The binder covers a largely hydrophobic surface on its target, a protein of the polyketide cyclase / dehydrase and lipid transport family. On one side lie strands and loops bearing isoleucines, a histidine, a proline and a phenylalanine. On the other runs a helical stretch rich in aliphatic side chains, with arginine at its edge.

Target sequence: MTPIVSTFEVARPPHEVYAYLTDPTRFPEWQPDVARVRVEAGRPAGVGSRFATTRRIGRIEHTTTQEVTRSDPPHGWAARGVDGPFRPGATVTVEPIDGGGSRVTVALEFEGSGIGRLLPLEVIGRMAARSAPRSYQNLRRLLERDT

Starting design, an 88-residue minibinder: MSSPLSPRESRRRRRRALRLLREAFRAYRAGDFRRARRALRGIARAVGRHREAREAFTLAVQPVFYAMPEPESRELGEFFLRELRRAQ

The two are predicted to dock like this:
């Protein structure tokens, strides 16, 4: 499927933006649908680390596991789902801009496994991505509060 | 209780659920919430107790309907979860 790409600016240095944005334990602070994250013990930090993300889906919670596939602070990060029929992926790029701020690019895409390969993932992705801007606004506001 | 659905019946149910998913999205976009509810109920019945299918269609439906600002969207998402429970 075609990635859903968002670009936005944060008035904070790249190392601060990267550290917050790519720390899965901070996801509940800025992603409204994330209830909790648990980092899997006994795995290396960075690439190959896994985290279980529990998301609210109405009155039910659902947990999926993601694995970090790229970790290049303060610039690049990526993770992908490793279980279940839906395997959401995210790629993050953080670039410096004039004035000490950052430009963030987030690319989202779904992969399917089993029955998930049959689903209309591009339609589902586009419709779900309508909520992504709110998360990015939350992230920016949280990071810029201490400026 | 010891005999699962045949492979042919399982494929038929999955194909029906996929058609109903597209119907639910079309009905929602058209503001036809009664038709959207019927499609969502049909999905829940078609997937039944099949764990992988239940997960797939939950993850296809819920982010769409719970992410939208309209109160009818949240109601459709909650309706689907209730129908899934009934189909267990």

Binder helix 3 spans both sides, reaching from target I57, H62, P85 and F86 to I115, L119, I124 and M127. Helix 1 follows the target from I115 to R130, and helix 4 meets the turn around target G58 and R59. Structures and outcomes alike are computed, so each verdict reflects a model's assessment of the interface and no laboratory measurement. Each mutant is made from, and compared with, the best design so far, called the incumbent. All replacements are in the binder.

## Mutant 1

E55->I with F57->W is predicted to diminish binding greatly. In the incumbent, E55 hydrogen-bonds to target H62 and rests against P85, while its helix 3 neighbour F57 contacts target L119. Isoleucine cannot form that hydrogen bond, and tryptophan may be too large for the phenylalanine site. The mutant has no reliable placement on the target, so both explanations are inferences.

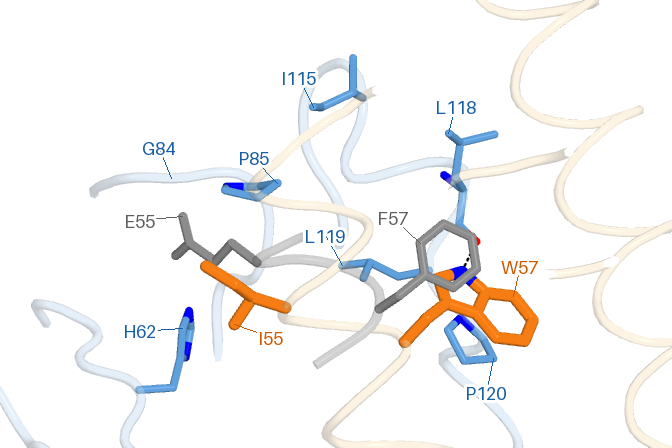
E55->I and F57->W near target H62, P85 and L119, with old side chains gray, new ones orange and target residues blue. Here and below, any dashes link polar atoms that lie close in one sampled model; the description keeps to bonds found in a majority of the models.

## Mutant 2

The mutant carrying E55->K and L59->A is expected to be a weaker binder. Both original residues touch target H62, and L59 also reaches target F86. The new contacts are uncertain, but lysine reverses the charge beside the histidine, and alanine removes most of a side chain suited to covering aromatic rings.

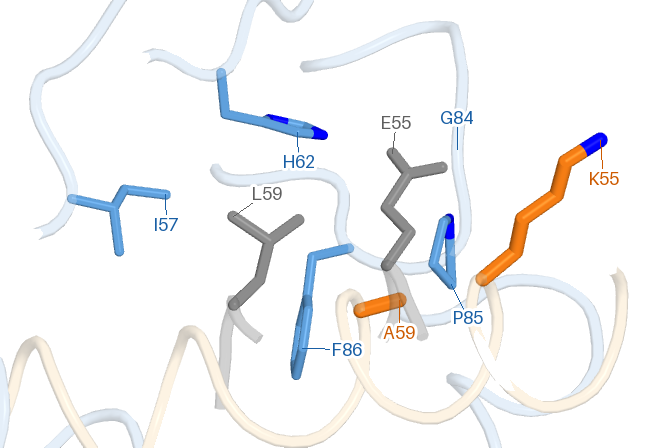
L59->A and E55->K, laid onto the earlier pose, beside target H62, P85 and F86.

## Mutant 3

Together, R14->F, L18->P and L21->Q are predicted to diminish binding. The original residues form a stripe along helix 1 that meets target I115, L118, L119 and P120. No dependable complex emerges for the mutant. Proline, lacking a backbone amide hydrogen, may distort the helix, although its effect cannot be separated from the other two.

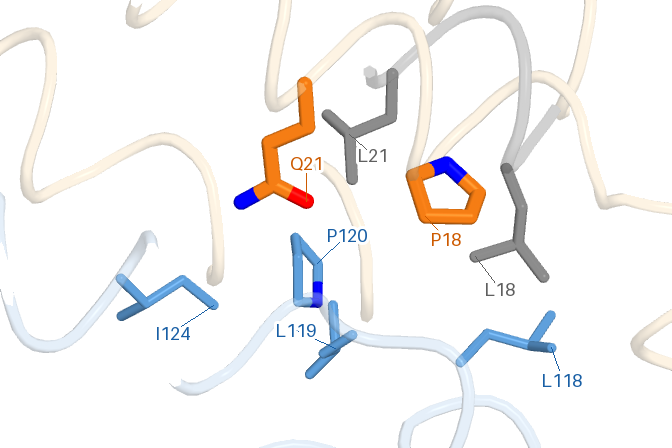
L18->P and L21->Q facing target L118, L119, P120 and I124.

## Mutant 4

A weaker binder is expected from A53->L, A60->V and Y66->Q, all in helix 3. In the incumbent, A53 grazes target I115, A60 sits against target I124, and Y66 covers target I57 and G58. Enlarging two alanines could hold the helix away from the surface, but the mutant's position is too uncertain to confirm this.

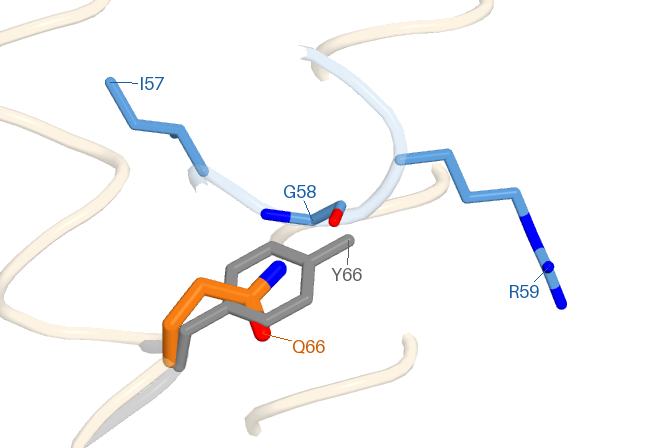
Y66->Q, superimposed on the earlier pose, near target I57, G58 and R59.

## Mutant 5

The combination of R29->K, E55->K and L81->I is predicted to diminish binding. Position 29 stays positive, so any repulsion from target R130 probably remains. The glutamate that bonds to target H62 is lost, and the helix 4 leucine against target G58 and I60 changes shape. With no clear binding arrangement, the cause stays open.

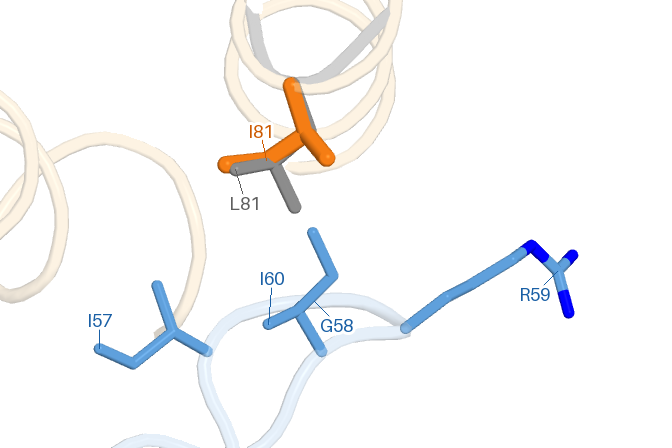
L81->I, laid onto the earlier pose, beside target I57, G58, R59 and I60.

## Mutant 6

With L59->Q and P63->A, the design is expected to be a weaker binder. L59 lies against target H62 and F86, whereas P63 only brushes target A128. Putting a polar amide at the leucine's hydrophobic contact seems the likelier cost, though the model cannot place this mutant with confidence.

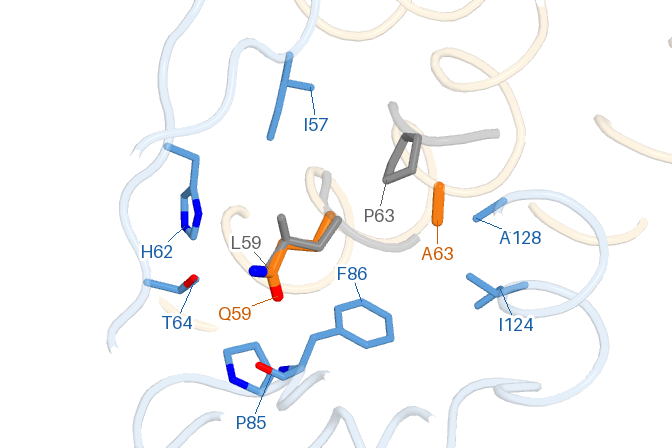
L59->Q and P63->A, superimposed on the earlier pose, with target H62, F86, I124 and A128.

## Mutant 7

L18->E and T58->S are predicted to diminish binding sharply. L18 contacts target L118 and L119, and T58 contacts target I57. Glutamate would bring a charge among leucines, where shedding water is costly, and serine lacks threonine's methyl group. Either may contribute, but no trustworthy complex is available to show how.

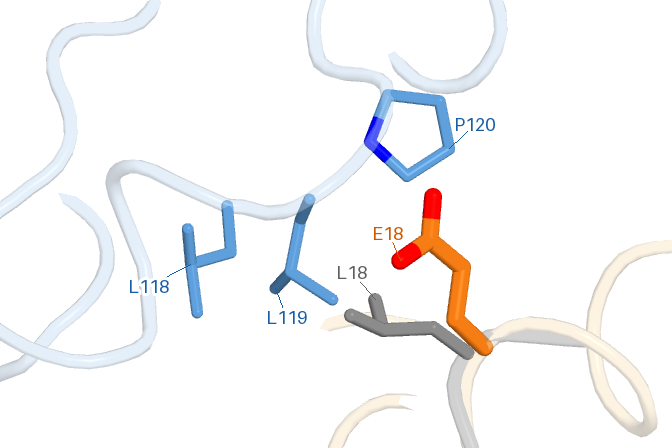
L18->E, laid onto the earlier pose, against target L118, L119 and P120.

## Mutant 8

A56->V, Y66->G and A67->L leave predicted binding about the same. Valine keeps alanine's contact with target P85 and adds I115, G116 and L119. Glycine gives up tyrosine's cover of target I57, which binder L67 now touches. The binder shifts, and its F25 loses target I124 and M127. Gains and losses appear to cancel, and the starting design remains the incumbent.

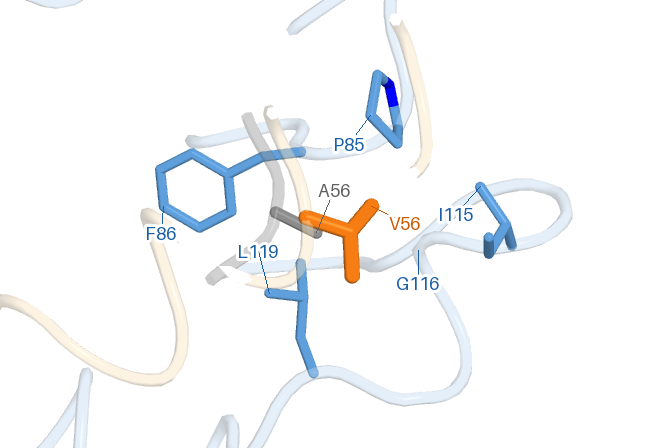
A56->V among target P85, I115, G116 and L119.

## Mutant 9

R14->A, A56->V and M68->H are predicted to boost binding. V56 again extends from target P85 to I115, G116 and L119. A14 gives up arginine's contact with target I115, and H68 only skims target R130, where methionine had rested.

As the binder shifts, its A60, P63 and V64 gain target P120, I57 and V123 respectively, while helix 1 loses some contacts. Closer seating of helix 3 may explain the gain, but no single replacement can be credited. All three pass into the new incumbent.

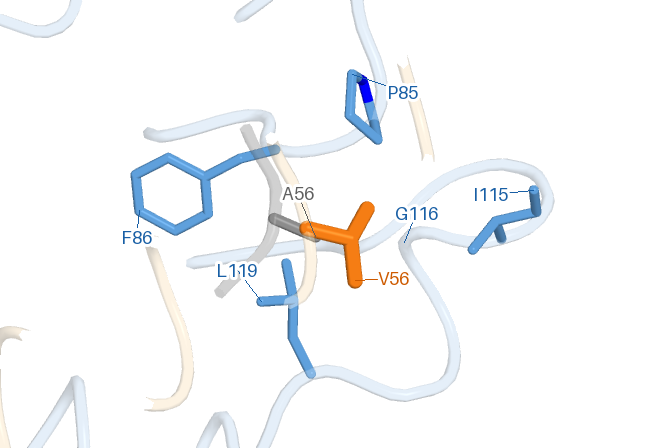
A56->V with target P85, F86, I115, G116 and L119.

## Mutant 10

A much weaker binder is expected from L18->F with L59->G. The incumbent's L18 touches target L118, and its L59 covers target H62 and F86. Glycine removes that cover and tends to destabilize helices, while phenylalanine may crowd helix 1. The mutant finds no convincing position on the target.

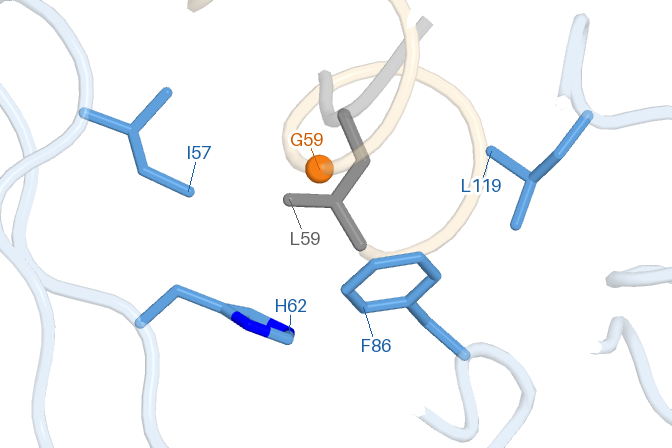
L59->G, laid onto the earlier pose, near target I57, H62 and F86.

## Mutant 11

Pairing L18->I with E78->Q is predicted to diminish binding. Isoleucine still touches target L118, but neutral glutamine loses the salt bridge from helix 4 to target R59. The binder also shifts, gaining helix 1 contacts and losing some from helix 3. The missing charge pair is a plausible cause, though it is not tested alone.

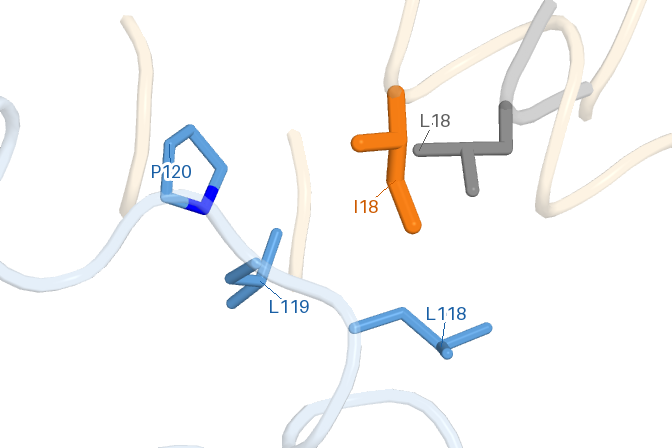
L18->I beside target L118, L119 and P120.

## Mutant 12

L18->F with E55->H is expected to give a far weaker binder. An aromatic ring replaces the leucine beside target L118, and histidine replaces the glutamate bonded to target H62. The resulting contacts are unresolved. F18 is shared with mutant 10, which suggests that bulk is unwelcome here, although each case includes another replacement.

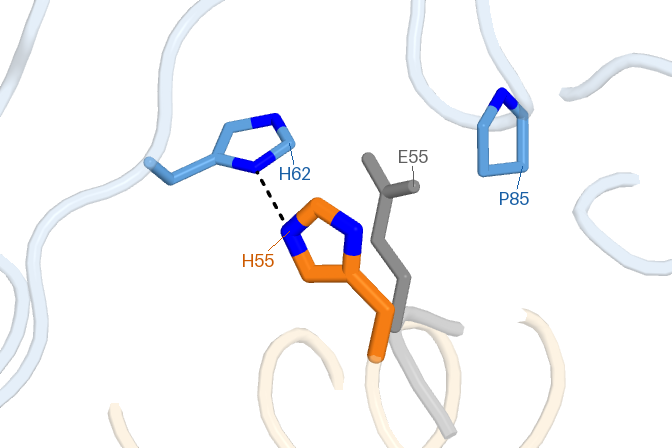
E55->H next to target H62 and P85.

## Mutant 13

L18->S and V56->A are predicted to boost binding greatly. Serine exchanges leucine's hydrophobic contact for a hydrogen bond to the backbone of target L118. The binder shifts, bringing its R11 onto target L118 and its A14 onto target I115 and L118. The restored A56 touches target P85 and L119, while the contacts that binder A60, P63 and V64 gained in mutant 9 disappear.

A small hydroxyl-bearing side chain may let helix 1 settle closer, with alanine perhaps making room for the move. This mutant becomes the incumbent.

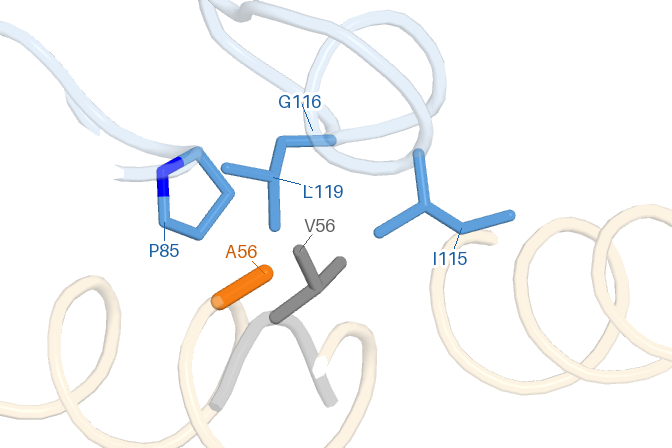
V56->A among target P85, I115, G116 and L119.

## Mutant 14

The mutant with F25->V and H68->Q is expected to be a stronger binder. Valine keeps phenylalanine's contacts with target V123 and M127. In the loop after helix 3, histidine had leaned on target R130 and S131; glutamine instead lies against target M127 and hydrogen-bonds to its backbone and to R130. An amide can both donate and accept hydrogen bonds, which plausibly suits this polar edge. Binder R29 also gains contact with target R130, and both replacements are carried forward.

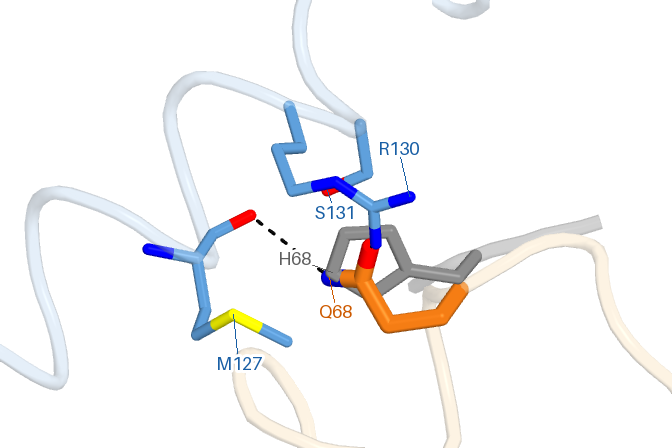
H68->Q beside target M127, R130 and S131.

## Mutant 15

A56->L and Y66->S are predicted to diminish binding. Leucine adds contacts with target I115 and G116, but serine surrenders most of tyrosine's hold on target I57 and G58. Helix 1 also loses contacts with target I115, V123 and M127. Bulk at position 56 may therefore gain local contact at the expense of the neighbouring helix.

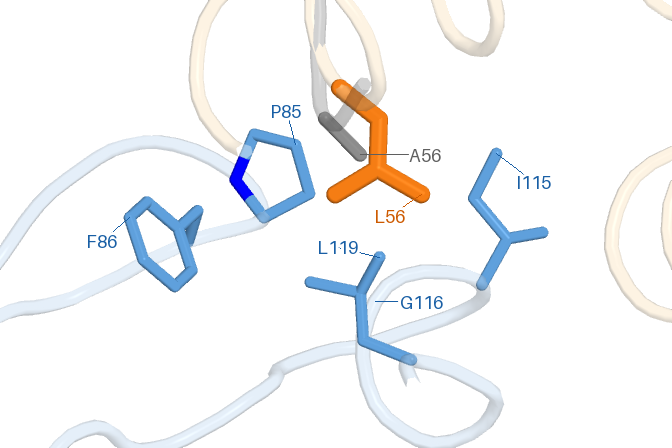
A56->L among target P85, I115, G116 and L119.

## Mutant 16

With L59->F and V64->E, a much weaker binder is expected. L59 fits against target H62 and F86, and V64 against target I124 and M127. Phenylalanine may overfill the first site, and glutamate would push a charge into the hydrophobic second. The modelled complex is too uncertain to distinguish these effects.

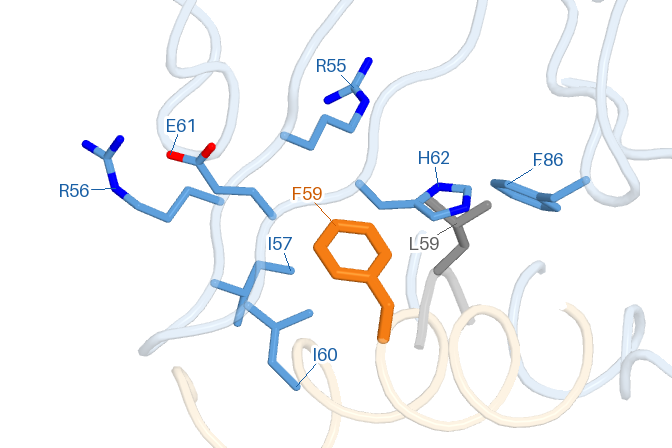
L59->F near target I57, I60, H62 and F86.

## Mutant 17

S18->V plus L59->I is predicted to diminish binding. Valine touches target L118 and P120 but cannot make serine's hydrogen bond, and binder A14 loses target L118. Isoleucine retains leucine's partners, target H62 and F86. The contacts thus point toward position 18, although altered branching at 59 could also matter.

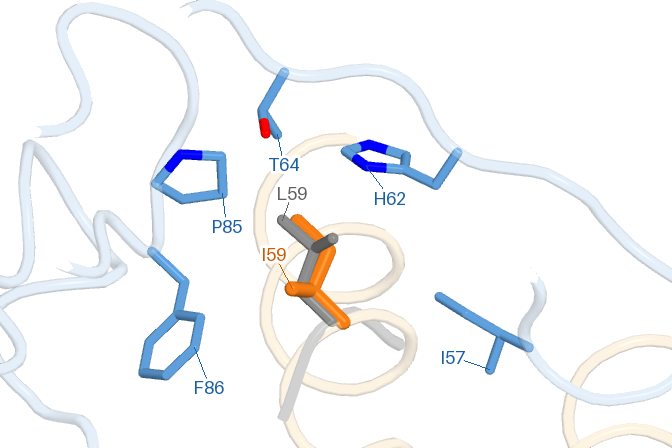
L59->I with target H62, P85 and F86.

## Mutant 18

A17->G, Q62->M and Q68->H are expected to yield a weaker binder. Methionine keeps contact with target D33 and I57, while histidine preserves the hydrogen bonds to target M127 and R130 and adds one to S131. Helix 1 trades some contacts for others, so the interface offers no clear explanation. Position 17 has no steady target partner, but glycine there may destabilize the helix.

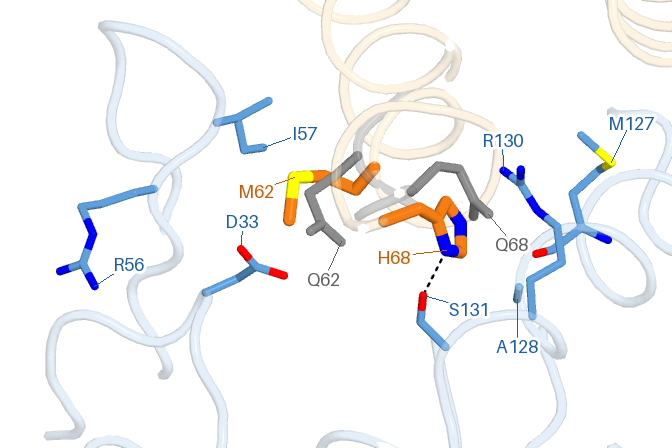
Q68->H and Q62->M with target D33, I57, M127, R130 and S131.

## Mutant 19

R29->E with E55->R is predicted to leave binding essentially unchanged. E29 replaces a like-charge approach to target R130 with a salt bridge to R126, but no longer rests on target M127 or R130. R55 loses the hydrogen bond to target H62, forms one to the backbone of target T63 and still touches P85. These exchanges may balance, and the incumbent stays.

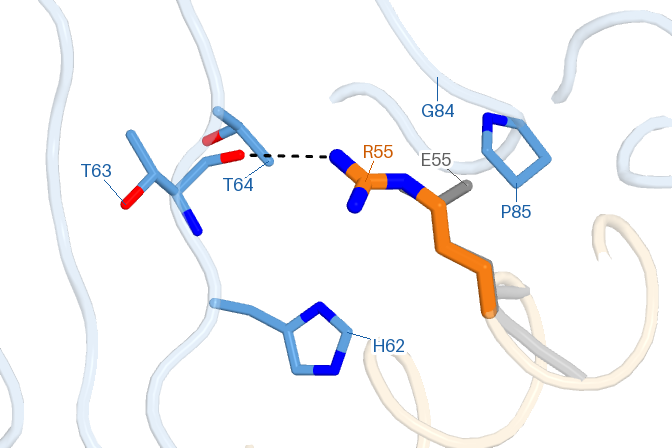
E55->R near target H62, T63 and P85.

## What the target wants

The best design is mutant 14, expected to be a far stronger binder than the start, from which it differs by R14->A, L18->S, F25->V and M68->Q.

Final sequence: MSSPLSPRESRRRARRASRLLREAVRAYRAGDFRRARRALRGIARAVGRHREAREAFTLAVQPVFYAQPEPESRELGEFFLRELRRAQ

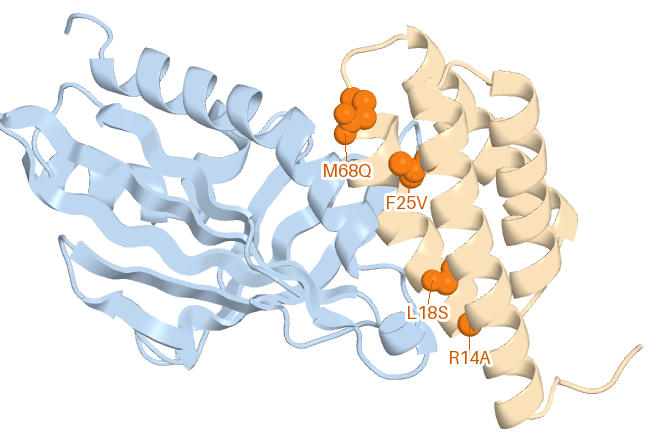
The whole final complex, with the target pale blue, the binder pale orange and side chains that differ from the start as orange spheres.

The predictions favor a hydrophobic core on helix 3: F57 against target L119, L59 against target H62 and F86, A60 and V64 against target I124, and Y66 over target I57 and G58. Every mutant that replaces L59 fares worse, though always alongside another replacement. Position 56 accommodates valine, but the best design has alanine, so added contacts need not mean stronger predicted binding.

On helix 1 they favor smaller side chains: alanine at 14, valine at 25 and serine at 18, where it bonds to the backbone of target L118. Around the rim they favor polar partners, with Q68 bonding to target M127 and R130, E55 bonding to target H62, and glutamate kept at 78. Arginine at 55 is tolerated when paired with E29.

The predictions argue against proline or glycine within helix 1, bulky or charged residues at 18, and a charge facing target I124 and M127. Because the replacements come in groups, these preferences are best supported in the combinations modelled.